# Side-chain changes in a nanobody against a Trifolium F-box protein

Target, an F-box protein from Trifolium: MKMVETHSTNLSWEILILIAHYLDPKTLAIASCVSKSWLHSMSSDLLWKPILTTHFPSLSSLPSNVSYCRLFALGHGAAMRRRQTPSKPTLSLGDLIFAVSITSNRDSKTIGGSSWSVDTLQEDPPGVFRFCVGFDCDSVAVKNEDFEEVVKVTWNVVVKGWRGVFTLMDCVGKMGFVAGGEEWFSQELPAPGCCSKVVASSVVADMRVGMCSCNESDDGGGKVRVGKISVGILNVDDWRYVGIEDGLRYLQHFLLT

Starting nanobody (VHH): QVQLVESGGGLVQPGGSLRLSCAASGFTRRFKFMGWFRQDPGKEREFVAALMRNSNVKAYADSVKGRFTISRDNAKNTLYLQMNNPKPEDTAVYYCARSVTGRNARYAGAYNYWGQGTQVTVSS

Predicted structure:
């Protein structure tokens, strides 16, 4: 049955209700925009309760002050979003700044720290959300192989223009100062919090800090500095870094909302 | 010198529990991650569970999620595997392993040091 096109201003309530029972929900919503009389008639809980119960039975049983028409609109919108193919993310790497710091937990001295526009960083490997970053830091005298520093490690992502900030890592760990050594920090990332049950992913923030010697004359007894650092988002269930687009989709849940 | 020694293996009934221990000694380099693997005769070692040094994140094989728990006692330098509700298919030699250079905790080739293994048999 097609939508009734009418210019009549005096259709009876009974006729409008009868017509409405033959219309699909989308046509009812359009018809409700025709006039104030049509809006009142087509938005009635009497009309929409059976429609809601048919299409979204679990919503019809909720104790709510919200009209059944409104509940149908909410349910329909959620169902349509569930069927949509994931779109490209609205964020790009060019929108983002990474800020990373490693500080001594004992005296708050900076061991290494800097920030970067993410589009200037090298993806390693290409196409995944994992990046090489560099610190400008001072060398540290090697005390012994057993020496550890308790450090606070932070990694924040910032949307340029200070439009959003999200902390990927804020943890305390231990760091040795051995040439050729590598420390590995990781922190579980929160689920995005969308309405999908499959959101319980095993993604972590991942940071690896490489130490190198400052000169060739010292065999592990000289000085060391932070050499190579990488940051990324890792899925520990399959041990793969997420792709760039998946990483950007993940971050926009926290940065743009 | 460097040594990983498993203990706690043996016979267990389905629905019971068993706790494996792995004592580490002689290590001067810090680990990146430690893990448990298991092996049936004639097959390759299968990942069971791992944990990382600077993280509370733990990884498990799908076949043991919810039943096995990996943990560590830093003071005793000991790694544990708590095996709850074991099944006959969990019967294997269990190995603990430590990595100082690896990059993938689920990959056996990433582990530098291995114990000699302990037999776990789940009666059918």
């Amino acid at each position: 049955m097609k939508m009734v096109e009418t210019h009549s201003t005096n259709l009876s309530w009974e006729i409008l209700i009868l017509i409405a029972h033959y219309l699909d929900p989308k046509t009812l919503a359009i018809a409700s925009c025709v006039s104030k009389s049509w809006l009142h008639s087509m938005s009635s809980d009497l009309l929409w309760k059976p429609i809601l119960t048919t299409h979204f039975p679990s919503l019809s049983s909720l104790p709510s002050n919200v009209s059944y028409c409104r509940l149908f609109a909410l349910g329909h919108g959620a169902a349509m979003r569930r069927r949509q193919t994931p779109s490209k993310p609205t964020l790009s790497l060019g929108d983002l700044i990474f800020a990373v710091s490693i500080t001594s937990n004992r005296d708050s001295k900076t061991i290494g720290g800097s920030s970067w526009s993410v589009d200037t960083l090298q993806e390693d490997p290409p196409g995944v959300f994992r990046f090489c970053v560099g610190f400008d830091c001072d060398s540290v005298a090697v005390k012994n192989e057993d020496f550890e520093e308790v450090v606070k490690v932070t990694w924040n992502v910032v949307v340029k223009g200070w439009r959003g900030v999200f902390t990927l890592m804020d943890c305390v760990g231990k760091m040795g100062f051995v040439a050729g050594g590598e420390e590995w920090f990781s922190q579980e990332l929160p689920a995005p919090g969308c309405c999908s049950k499959v959101v319980a992913s095993s993604v972590v923030a991942d940071m690896r800090v490489g130490m190198c010697s400052c000169n060739e004359s010292d065999d592990g007894g000289g000085k060391v500095r932070v050499g190579k650092i990488s940051v990324g988002i890792l899925n520990v269930d399959d041990w793969r870094y997420v792709g760039i687009e998946d990483g950007l989709r993940y971050l926009q849940h926290f940065l743009l909302t | 010198q460097v040594q990983l020694v498993e203990s706690g293996g043996g016979l267990v009934q389905p629905g019971g529990s068993l706790r494996l221990s792995c004592a580490a000694s002689g290590f001067t380099r810090r680990f990146k991650f430690m893990g448990w693997f298991r092996q049936d005769p004639g097959k390759e070692r299968e990942f069971v569970a791992a944990l990382m040094r600077n993280s509370n994140v733990k990884a498990y094989a799908d076949s043991v999620k919810g039943r096995f728990t990996i943990s560590r006692d830093n003071a005793k330098n000991t790694l544990y595997l708590q095996m709850n509700n074991p099944k006959p298919e969990d019967t294997a030699v269990y190995y603990c392993a430590r990595s100082v250079t690896g990059r993938n905790a689920r990959y056996a080739g990433a582990y530098n040091y291995w114990g000699q293994g302990t037999q776990v048999t789940v009666s059918s």

The site lies mainly on target strands, with exposed aromatics (Trp184, Trp239) among acidic residues (Glu148, Glu182, Glu183). The starting nanobody meets it with all three CDR loops, using several basic side chains. Numbering is sequential along each chain rather than by an antibody scheme, and all residues named above 124 belong to the target. All structures and binding effects are computed, and none is measured.

## 1. K32R+R53A+R106E

Predicted affinity is higher than for the starting design. In a shifted pose, CDR1 residue 32 trades its salt bridge with target Glu182 for one with Asp206, packs on Trp184 and hydrogen-bonds to Tyr241. Arginine's flat, multi-donor tip suits such mixed surroundings. Ala53 in CDR2 gives up salt bridges to Glu148 and Glu183. In CDR3, Glu106 loses the backbone hydrogen bonds to Val236 and Asp237 but gains a hydrogen bond to Trp239. All three changes carry forward, their separate contributions unknown.

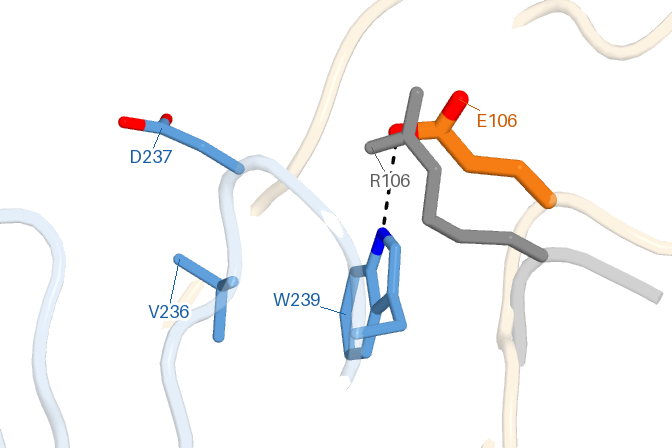
R106E near Val236, Asp237 and Trp239, with the old side chain gray, the new one orange and target residues blue. Throughout, dashed lines are the polar contacts of just the one model drawn; the description keeps to bonds found in a majority of the models.

## 2. T101I+A105I

The predicted consequence is greatly weakened binding. In CDR3, Thr101 grazes target Glu182, whereas Ile101 has no stable partner. Ile105 packs on Trp239 as alanine does, but neighboring Asn104 loses that ring, suggesting that added bulk disturbs the loop.

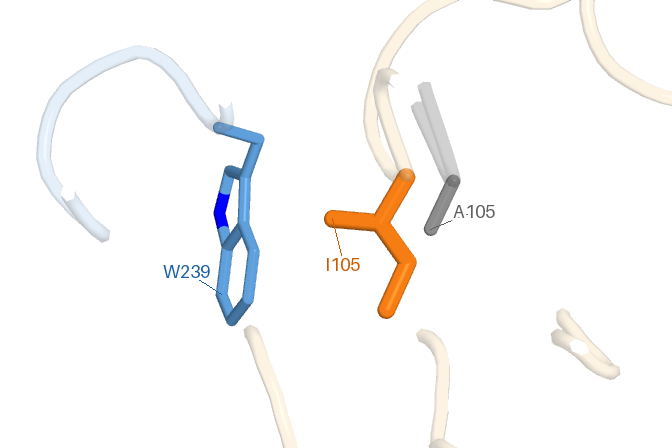
A105I beside target Trp239.

## 3. R30D+N104T

This design is predicted to preserve affinity and is not kept. Asp30 replaces salt bridges to target Glu148 and Glu183 with a like-charge approach to Glu183, while Thr104 retains packing on Trp239. Tolerance of the charge reversal suggests that those salt bridges contribute little.

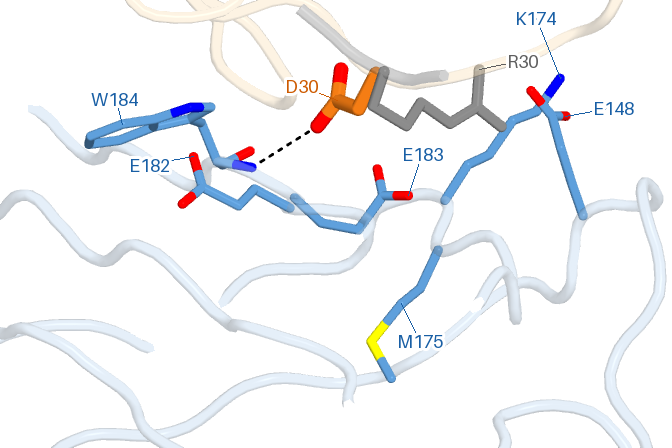
R30D with target Glu148, Glu182 and Glu183.

## 4. A53L+N54K

One would expect this design to bind far more weakly than the best design so far. It has no reliable pose. Before the change, Ala53 skims target residues 184–186, and Asn54 packs on Gly173 and Phe185 while hydrogen-bonding to the backbones of Lys174 and Trp184. Longer side chains may not fit this close approach.

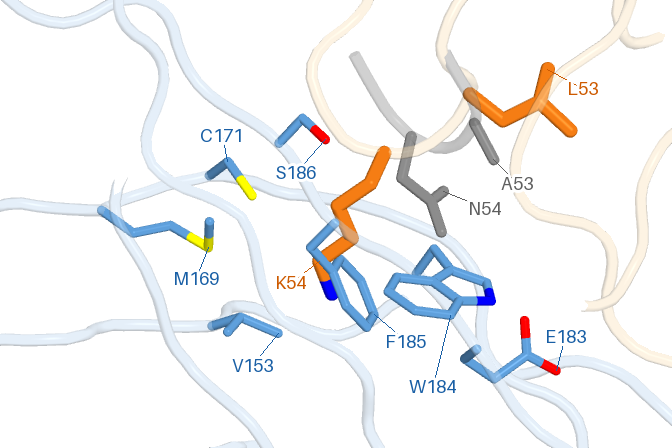
A53L+N54K overlaid on the earlier pose, near target Glu183, Trp184 and Phe185.

## 5. N54F+V57S

Computed affinity is much lower, and the placement is uncertain. Phenylalanine lacks the hydrogen-bonding amide of Asn54, and serine offers less nonpolar surface where Val57 packs on target Gln187, Glu188 and Val204. Either loss could unseat CDR2.

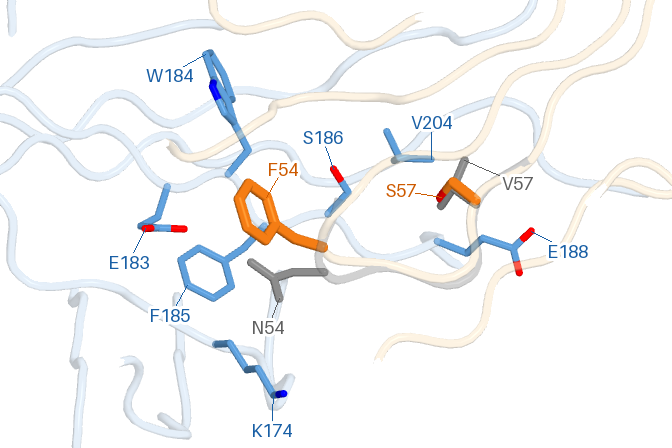
N54F+V57S overlaid on the earlier pose, near target Phe185, Glu188 and Val204.

## 6. R32H+N54G

The modelled effect is sharply weakened binding, with no dependable pose. Histidine is shorter than Arg32 and mostly neutral, so it probably cannot keep the salt bridge to target Asp206. Glycine removes the side chain that sits against Gly173 and Phe185.

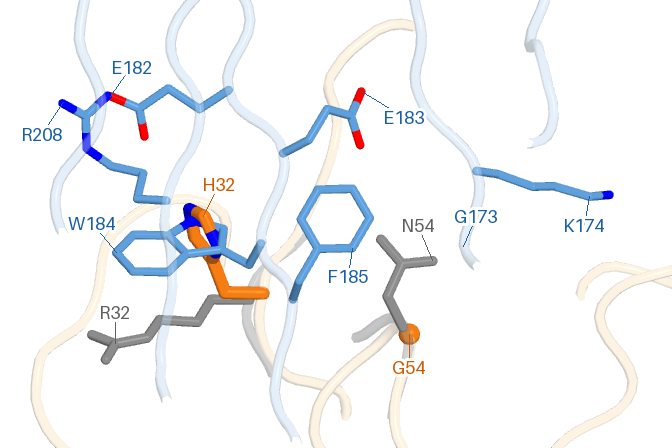
R32H+N54G overlaid on the earlier pose, near target Gly173, Trp184 and Phe185.

## 7. F31Y+R32N

These changes are predicted to lower affinity substantially. Asn32 still packs on target Trp184 but loses Asp206 and Tyr241, and Tyr31 loses phenylalanine's faint contact with Trp184. The pose shifts, bringing binder Phe33 and Met52 onto Trp184. That packing apparently cannot replace the lost polar contacts.

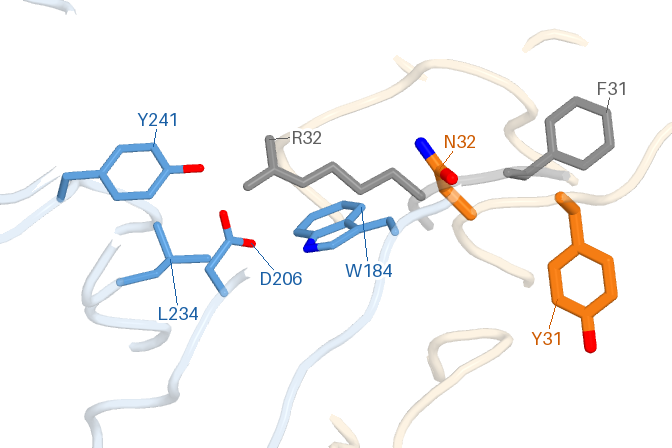
F31Y+R32N with target Trp184, Asp206 and Tyr241.

## 8. N54Q+T101Y

This design is expected to bind more weakly than the best design so far. Gln54 keeps the hydrogen bond to the target's Lys174 backbone but loses the one to Trp184, so an amide one carbon longer may be unable to bridge both. Tyr101 packs on Glu182, which threonine only grazes, without a net benefit for the pair.

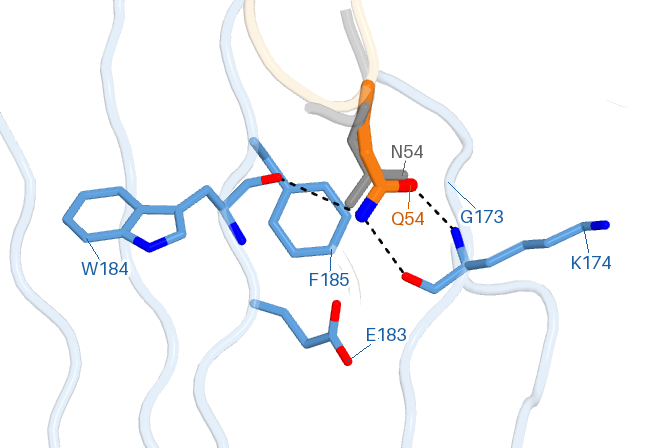
N54Q with target Gly173, Lys174, Trp184 and Phe185.

## 9. R30T+V57I

Predicted affinity is higher, and both changes carry forward. Thr30 gives up the salt bridges to target Glu148 and Glu183 and packs on Glu182. Ile57 keeps valine's contacts with Gln187, Glu188 and Val204 and adds Ser186. Its extra carbon plausibly fills this surface better, although the two changes are not separated.

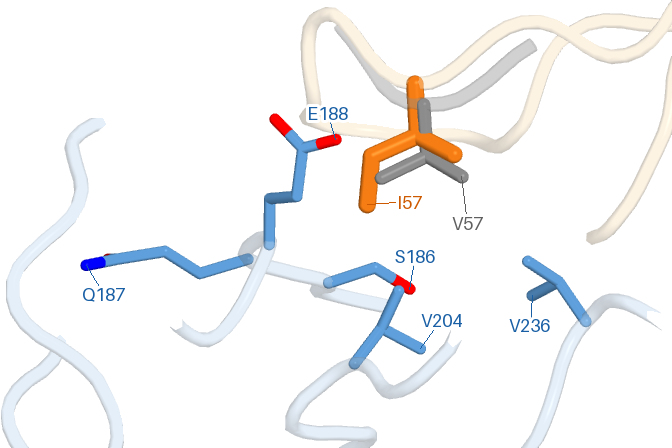
V57I with target Ser186, Gln187, Glu188 and Val204.

## 10. R32S+N54D+N104D

The computed result is greatly weakened binding, without a credible pose. Serine is probably too short to reach target Asp206. Aspartate resembles asparagine in shape but lacks its donor group, which may cost hydrogen bonds at position 54. Asp104 places a charge where asparagine packs on and hydrogen-bonds to Trp239. All three changes also make the binder more negative against an acidic site.

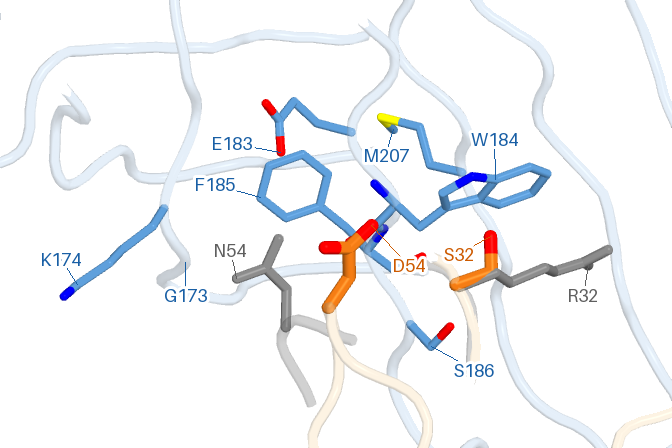
R32S+N54D overlaid on the earlier pose, near target Lys174, Glu183 and Trp184.

## 11. R32N+V100I+A105V

This combination is modelled as strongly affinity-lowering, and its placement is unresolved. It removes the arginine that links target Trp184, Asp206 and Tyr241. It also enlarges Val100, whose backbone hydrogen-bonds to Trp184, and Ala105, which rests on Trp239. Lost anchoring and crowding are both possible causes.

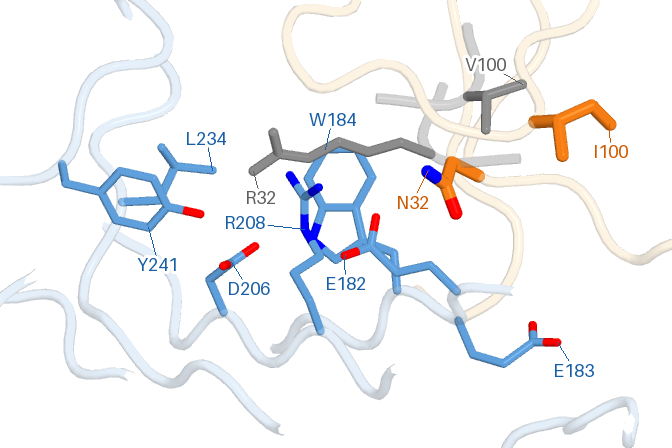
R32N+V100I with target Trp184, Asp206 and Tyr241.

## 12. F33T+M52I

One would expect far weaker binding than for the best design so far, and no convincing pose emerges. Phe33 and Met52 both pack on target Trp239, with Met52 also touching Ser186. Shorter, β-branched replacements probably cover the indole ring less well.

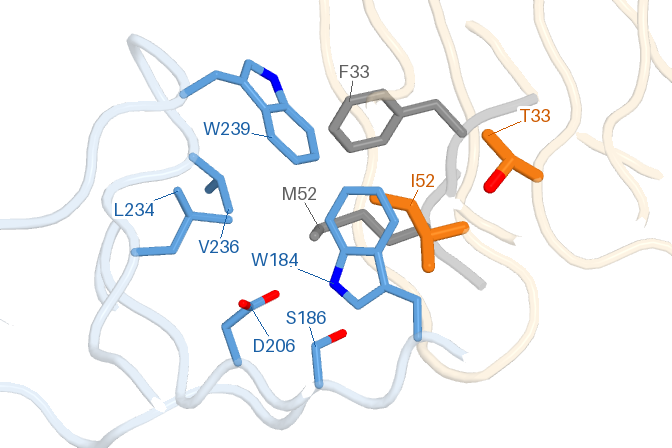
F33T+M52I with target Trp184, Ser186 and Trp239.

## 13. R29G+V100F+E106R

Modelled affinity is much lower. Arg29 has no stable target contact, and Gly29 only brushes Glu148 and Glu183. Phe100 retains the backbone hydrogen bond to Trp184. The clearest loss is at 106, where arginine gives up glutamate's hydrogen bond and most of its packing on Trp239, though effects on loop shape may also contribute.

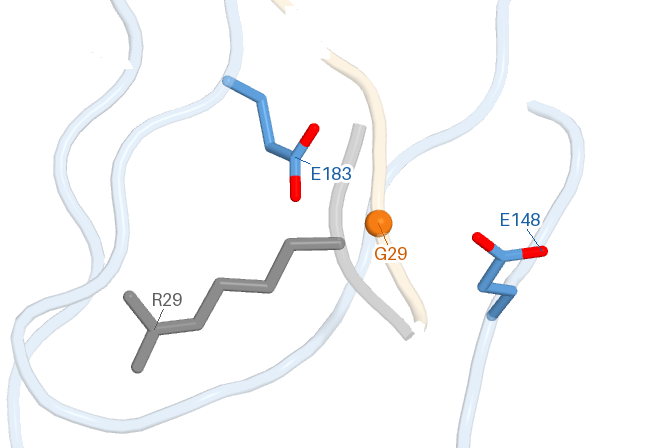
R29G near target Glu148 and Glu183, with the earlier binder overlaid on the new pose.

## 14. T30N+N104R

The predicted consequence is weakened binding. Asn30 only skims target Glu182, on which threonine packs. Arg104 stays on Trp239 but loses the hydrogen bond, and Glu106 no longer packs there, suggesting that the long side chain disrupts the fit around the ring.

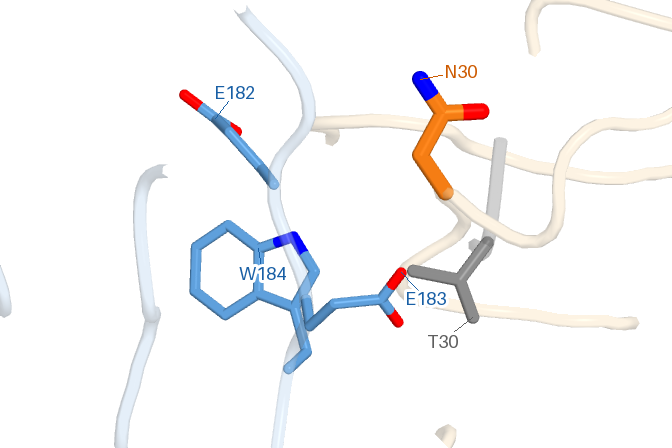
T30N with target Glu182, Glu183 and Trp184.

## 15. T101N+R103K

These changes are predicted to enhance affinity, and both are kept. Asn101 packs on target Trp184, whereas threonine only grazes Glu182. Lys103, like arginine, makes marginal contact with Trp239. The added packing is a plausible explanation, but is not isolated.

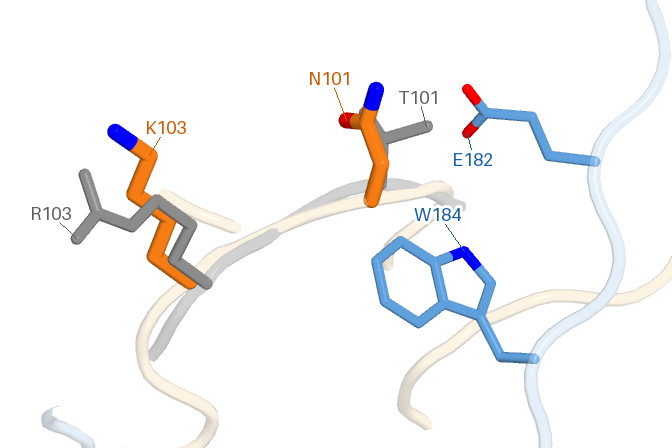
T101N+R103K near target Glu182 and Trp184, with the earlier binder overlaid on the new pose.

## Final design and target preferences

Design 15 is the best overall, with a confidently modelled interface and much higher predicted affinity than the start. It carries R30T+K32R+R53A+V57I+T101N+R103K+R106E.

Final sequence: QVQLVESGGGLVQPGGSLRLSCAASGFTRTFRFMGWFRQDPGKEREFVAALMANSNIKAYADSVKGRFTISRDNAKNTLYLQMNNPKPEDTAVYYCARSVNGKNAEYAGAYNYWGQGTQVTVSS

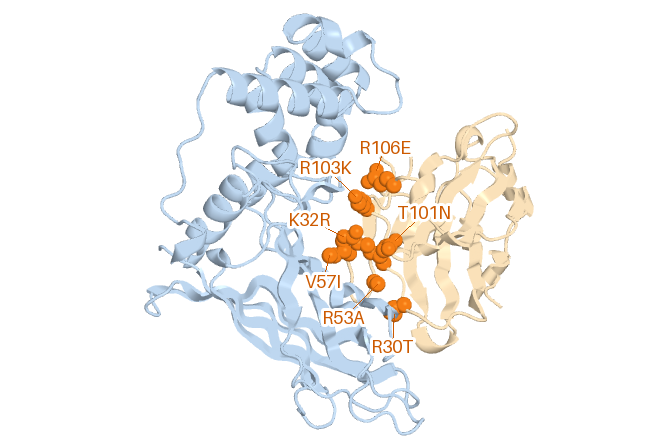
The final complex, with the target pale blue, the binder pale orange and side chains that differ from the start as orange spheres.

The predictions favor a binder that engages both target tryptophans, although every inference rests on combined changes. At Trp184, they favor a long, basic Arg32 that also reaches Asp206 and Tyr241, supported by Asn101 packing and the Val100 backbone. At Trp239, they favor aromatic Phe33, flexible nonpolar Met52, compact residues at 104 and 105, and a hydrogen-bond acceptor such as Glu106. In CDR2, they favor the short amide of Asn54 bridging the Lys174 and Trp184 backbones, and nonpolar Ile57 against residues 186–188 and Val204.

The predictions disfavor designs that shorten residue 32, replace Asn54, shrink Phe33 and Met52, or add bulk at 53, 100 or 105. Salt bridges to Glu148 and Glu183 appear dispensable, and neutral Thr30, which hydrogen-bonds to Glu183 in the final model, suffices at that edge.